The target is the ubiquinol-cytochrome c reductase iron-sulfur subunit from Hyphomicrobium.

Target sequence: MTGDKEGQTVVPDDVQIGQPPLLVYPMDPKTQDVFGSRANLLILMRVPETDLDPPTKPHSADGIVAYSGICTHEGCPISGQHENPRMALCNCHGSTFDLGNNGTVVHGPATRRLAMLPVTITDGTLVVAGRLNGPIGPPTS

Starting minibinder sequence: QLQFMASNGKENKLEKEIIEKAYKILKDEEGVSKKEFDKMYEYYGIFELVAIFRNGESSEEIKKEIKKMYKEFKAQ

Computed backbone of the complex, before any changes:
């Protein structure tokens, strides 16, 4: 998903329950630098807070969660909408991740969970609130 | 605090400079190999490095934070 949001700073209202994962890159608002290397791809999704498991909820913002967007099977961008609104689907081979539960793999072929990036809302702005809680992409060994 | 941009993604010159500077610090100060640096970077990505360089007020403060980050990675 890149068309309607191309070149725009993402605000909380851009991430709505029931929409496919929103593909984004980190940006420094002081310099306007966008860190757009492939490895930095992130997905945003909004899940009702009551549907977030306890280990995940403290790292969400008003139901918005952020994860690495690089599939842990073979590195495809994750953009697929699953019929379960808290799941993200990688269309390359069908790997499915539970974004409401720390990026846990629910269907392979991926075996490594998605790394979560903590977020918060500060003065109406969605911002990074911590560091990734795991490695990006496929296992190297 | 980093924000989020809907974009098709492009390599950023500042990103490359940050990565190269972080590696040089760890190589020079701790003897870290490129292979070990790449393992750490795979784990943390650009996010932690940008925060360190953005918030650092001096070269010595940045070096201290980069070395701390590496030690925390090693302790995992």
């Amino acid at each position: 998903m890149t068309g309607d949001k191309e070149g725009q700073t993402v605000v909380p209202d851009d991430v709505q329950i029931g929409q496919p994962p929103l593909l984004v890159y980190p940006m420094d608002p002081k310099t306007q630098d966008v860190f757009g290397s492939r490895a930095n791809l992130l997905i945003l999704m909004r899940v009702p807070e009551t549907d977030l498991d306890p280990p995940t909820k403290p790292h969400s913002a008003d139901g918005i969660v952020a994860y690495s967007g690089i599939c842990t099977h073979e590195g495809c961008p994750i953009s697929g909408q699953h019929e379960n609104p808290r799941m993200a689907l990688c269309n390359c081979h069908g790997s499915t991740f539970d974004l409401g539960n720390n990026g846990t793999v629910v269907h392979g072929p991926a075996t490594r969970r998605l790394a979560m990036l903590p977020v918060t809302i500060t003065d109406g702005t969605l911002v990074v609130a911590g560091r990734l809680n795991g490695p990006i992409g496929p296992p190297t060994s | 605090q980093l924000q989020f941009m809907a974009s098709n993604g492009k390599e950023n010159k500042l990103e490359k400079e940050i990565i190269e500077k972080a590696y040089k610090i760890l190589k020079d100060e701790e003897g870290v190999s490129k292979k070990e640096f790449d393992k750490m970077y795979e784990y943390y990505g650009i996010f932690e490095l940008v925060a360190i360089f953005r918030n650092g007020e001096s070269s010595e403060e940045i070096k201290k934070e980069i070395k701390k980050m590496y030690k925390e990675f090693k302790a995992q």

Every structure and binding effect described here is computed, and none has been measured.

Mutant F4→N with E15→T: predicted affinity is sharply down. In the starting binder, strand residue F4 nestles among the target's hydrophobic V24, L42, L44, V119, L126, V127 and V128. E15, on the first helix, hydrogen-bonds to target S37 and N40. The mutant has no reliable docked position. Either substitution could be responsible, and neither is kept.

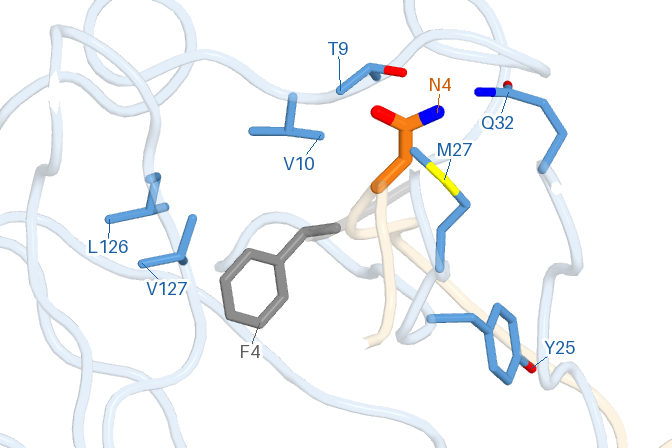
F4→N overlaid on the earlier pose near target V10, L126 and V127, with the old side chain gray, the new one orange and target residues blue. These views use one predicted model apiece and draw its polar contacts as dashes; the text follows the consensus of the predictions, so the two can differ.

The model says N12→S strengthens the interface. Binder loop residue N12 hydrogen-bonds to target D33 and the backbone of V34. Serine does the same, while also resting against D33 and pairing its own backbone with V34. The shorter side chain may let the loop settle closer. Elsewhere, binder E15 gains a hydrogen bond to the target's G36 backbone, while the second helix loses some contacts. This becomes the best design so far.

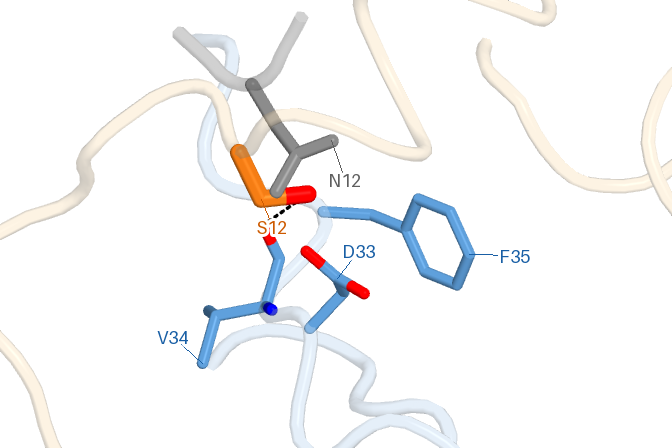
N12→S beside target D33, V34 and F35.

Q76→M appears to impair predicted binding. Neither side chain at the binder's C-terminus makes lasting contact with the target. Binder S12 loses its hydrogen bond to target D33, but nothing local explains that distant effect. Q76 stays.

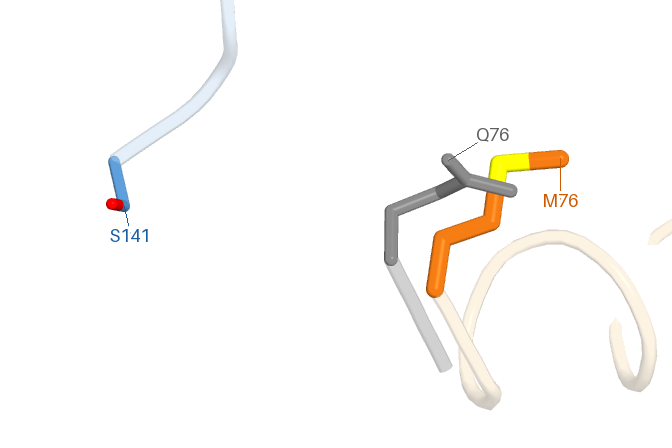
Q76→M, shown with target S141.

For the Q3→Y mutant, computed binding strength holds about steady. Binder Q3 lies in the strand, against target T9, P29 and T125, with a backbone hydrogen bond to M27. Tyrosine keeps these and adds packing on M27 and V127. The extra surface brings no clear benefit, and Q3 is retained.

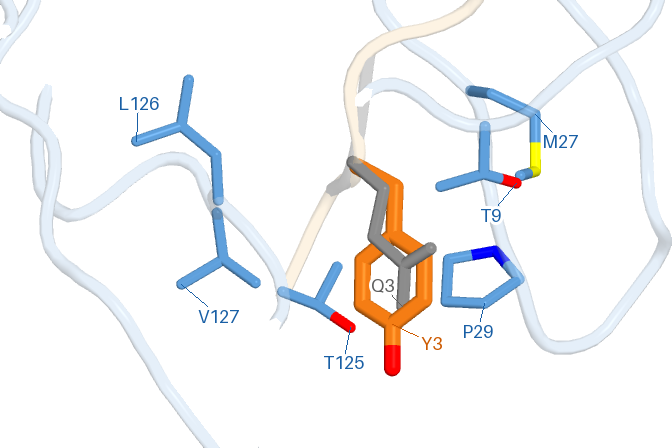
Q3→Y among target T9, M27, P29, T125 and V127.

Mutant E42→L: predicted affinity is steeply down. On the binder's second helix, glutamate and leucine alike only graze target A39 and I136. Binder V50 gains contact with target F35, while S12 loses a hydrogen bond to the V34 backbone. A hydrophobic group may be poorly suited to this edge position, though the contacts hardly account for so large a drop. The mutant is discarded.

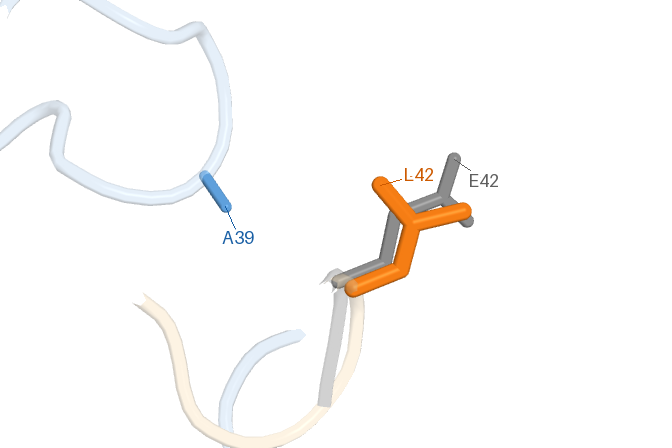
E42→L near target A39.

The model says I19→K with K67→I greatly strengthens the interface. Neither original residue touches the target consistently. The new K19, on the first helix, just brushes target S37, and I67, on the fourth, makes no lasting contact. Binder V50 now meets target F35, and binder R54 is no longer close to the like-charged target K30. The pair might help the helices pack, but neither substitution can be credited alone. Both enter the best design so far.

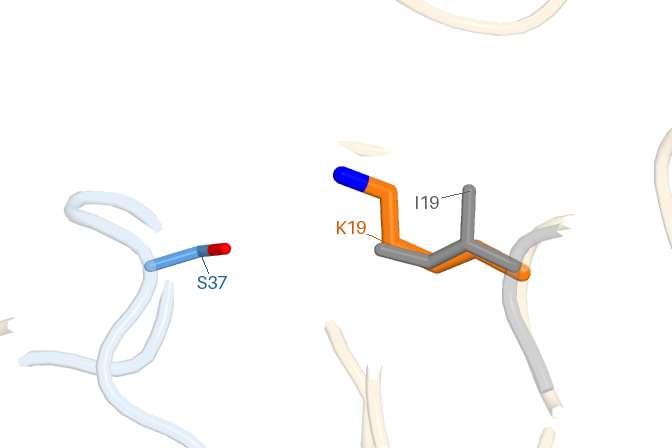
I19→K near target S37.

G9→L appears to impair predicted binding severely. Binder G9 sits in the loop after the strand, only skimming target Y25 and G36. Leucine packs against Y25, but binder S12 loses its backbone pairing with target V34, and E15 its packing on S37. Glycine probably permits a loop shape that leucine disturbs, so G9 stays.

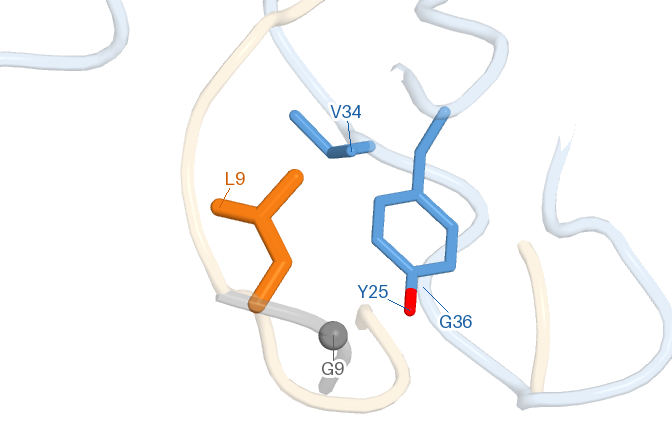
G9→L beside target Y25, V34 and G36.

For the E15→K mutant, computed binding strength shrinks drastically. Binder E15 lies against target F35 and S37, hydrogen-bonding to the G36 and S37 backbone and to the S37 and N40 side chains. With lysine, the model cannot place the binder with confidence. A carboxylate accepts hydrogen bonds whereas lysine's amine donates them, which likely breaks this network. E15 is kept.

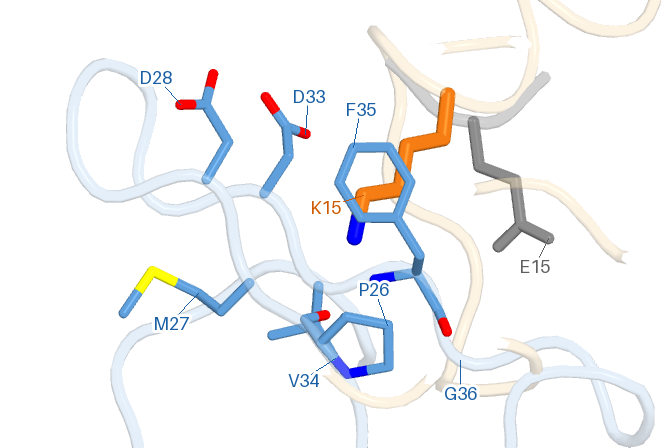
E15→K overlaid on the earlier pose, with target D33, V34, F35 and G36.

Mutant Y44→H: predicted affinity is up. This binder position, on the second helix, makes only glancing contact with target L132 and I136 before and after the substitution. The smaller, more polar ring may suit the rim of the interface, but no new contact explains the gain. H44 joins the best design so far.

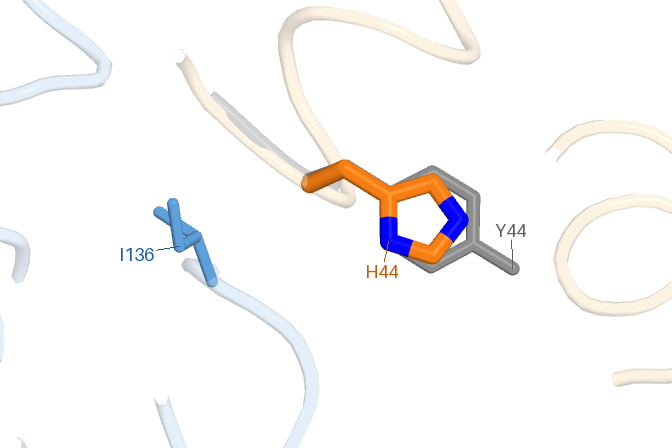
Y44→H near target I136.

The model says Q1→N leaves the interface about as strong as before. Both amides rest on target V127 at the binder's N-terminus, and asparagine adds a hydrogen bond to the V128 backbone. At a chain end, such a bond may do little more than replace one to water. Q1 remains.

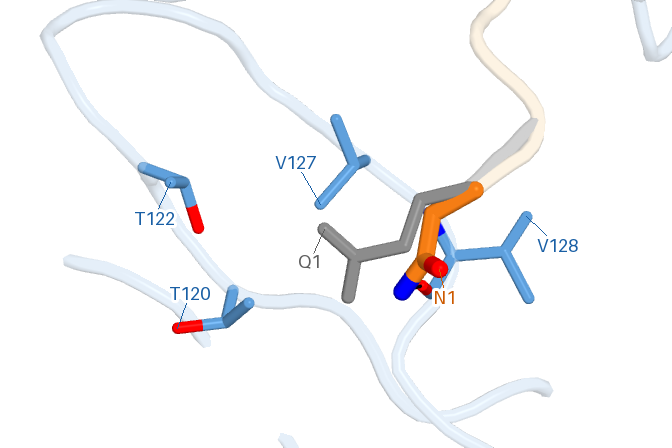
Q1→N with target T120, T122, V127 and V128.

E42→N appears to have little effect on predicted binding. Like glutamate, asparagine makes only marginal contact with target A39 and I136. Taken with the leucine mutant, this suggests that the binder position favors a polar side chain without needing a negative charge. E42 stays.

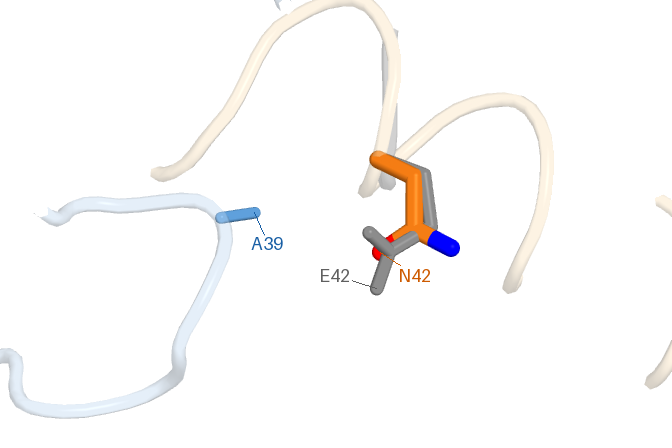
E42→N near target A39.

For the N8→K mutant, computed binding strength persists at about the same level. Binder loop residue N8 brushes target K5 and Y25, and lysine brushes only Y25. Neither seems engaged enough for charge to matter, and the substitution is not adopted.

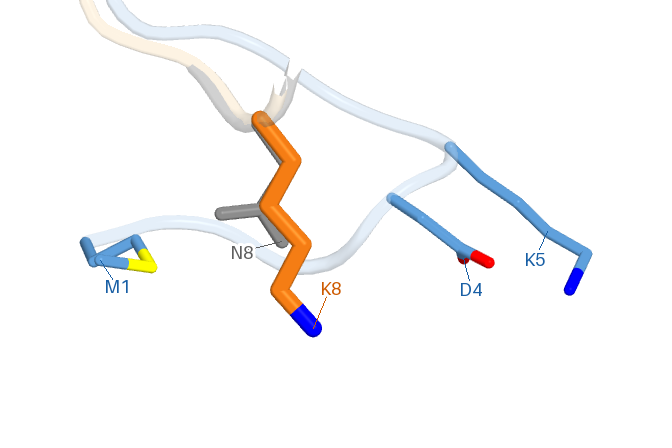
N8→K with target M1, D4 and K5.

Mutant M5→Y: predicted affinity is flat. Binder strand residue M5 lies across target G7, Q8, T9, M27 and V34 and pairs its backbone with Y25. Tyrosine preserves all this and adds a hydrogen bond to the G7 backbone. The site evidently has room for a ring without rewarding it, so M5 is retained.

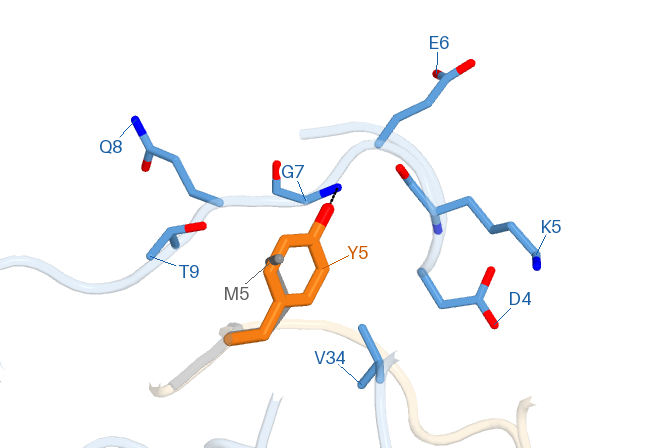
M5→Y among target G7, Q8, T9 and V34.

The model says E15→N greatly weakens the interface, again leaving no dependable binding position. Asparagine can accept hydrogen bonds, but it is shorter than glutamate and uncharged, so it probably cannot hold target G36, S37 and N40 together. Alongside the lysine result, this points to a need for glutamate's particular reach and charge. Binder E15 stays.

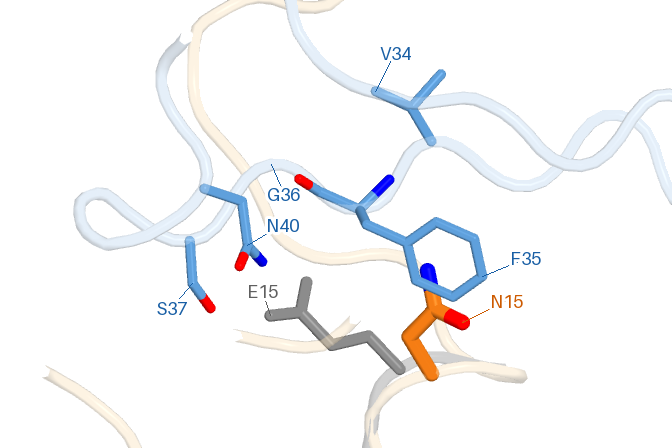
E15→N overlaid on the earlier pose, with target F35, G36, S37 and N40.

Q3→E appears to make no real difference to predicted binding. Glutamate gives up the packing that binder Q3 now has on target T9 and M27, but keeps P29, T125 and the backbone hydrogen bond to M27. That bond survives in every residue tried here and may matter more than the side chain. Q3 remains.

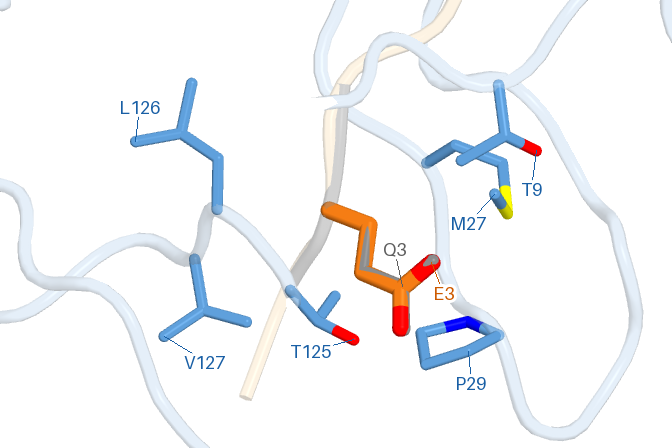
Q3→E among target T9, M27, P29 and T125.

For the M5→Q mutant, computed binding strength is essentially unchanged. Glutamine loses methionine's contact with target T9 and M27 while retaining G7, Q8, V34 and the backbone pairing with Y25. As at position 3, the binder's main chain seems to do the important work. M5 is kept.

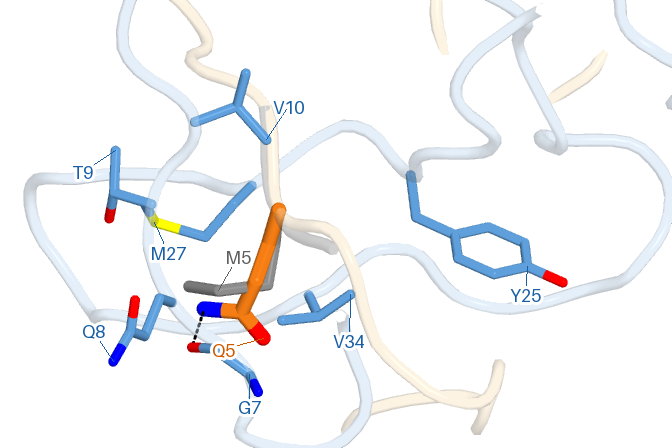
M5→Q among target G7, Q8, T9, Y25, M27 and V34.

Mutant K39→Y: predicted affinity is down. Neither residue at this position on the binder's second helix stays in touch with the target, so the contacts offer no explanation. An effect on the binder's own fold is possible. The substitution is dropped.

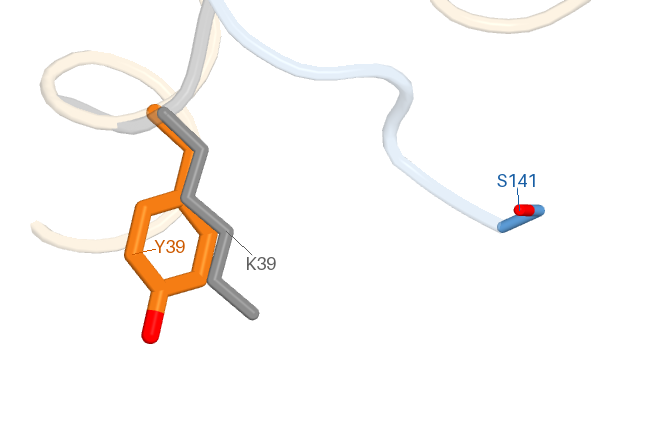
K39→Y, shown with target S141.

The best design overall carries N12→S, I19→K, Y44→H and K67→I. It has a confidently modelled interface and is predicted to bind far better than the starting design.

Final sequence: QLQFMASNGKESKLEKEIKEKAYKILKDEEGVSKKEFDKMYEYHGIFELVAIFRNGESSEEIKKEIIKMYKEFKAQ

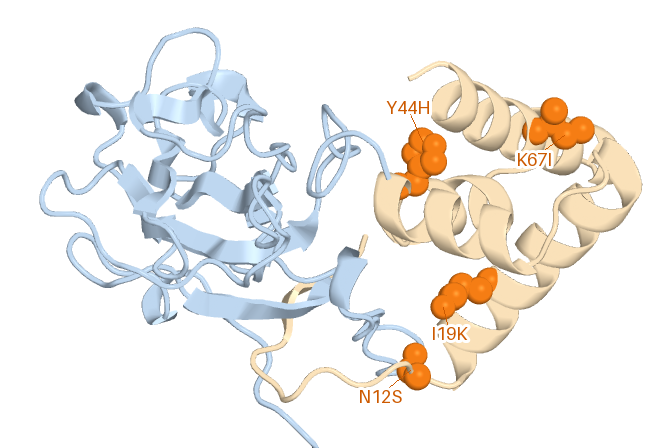
The final complex, with the target pale blue, the binder pale orange and the side chains that differ from the start as orange spheres.

For this target, the predictions favor a binder whose N-terminal segment forms backbone hydrogen bonds with target Q8, V10, Y25, M27 and V128. Binder positions 3 and 5 accept both polar and aromatic side chains. F4 fills a hydrophobic pocket, which argues for a large nonpolar residue there, although it was never changed alone. The following loop does best with glycine at 9 and a small polar serine at 12, beside target D33 and V34. The clearest preference is for glutamate at 15, bonded to target G36, S37 and N40.

In the final model, binder L14, I18, I46 and V50 cover target F35, while F47 lies against target P26, L42, L117 and L132. Binder E48 and R54 form salt bridges with target R131 and D28, respectively. None of these positions was varied, so their importance is inferred from the structure. At the margins, the predictions favor a polar residue at 42, histidine over tyrosine at 44, and K19 together with I67. They weigh against replacing E15, putting leucine at 9 or 42, and introducing Y39 or M76, and they give little reward for simply adding contacts at positions 1, 3 and 5.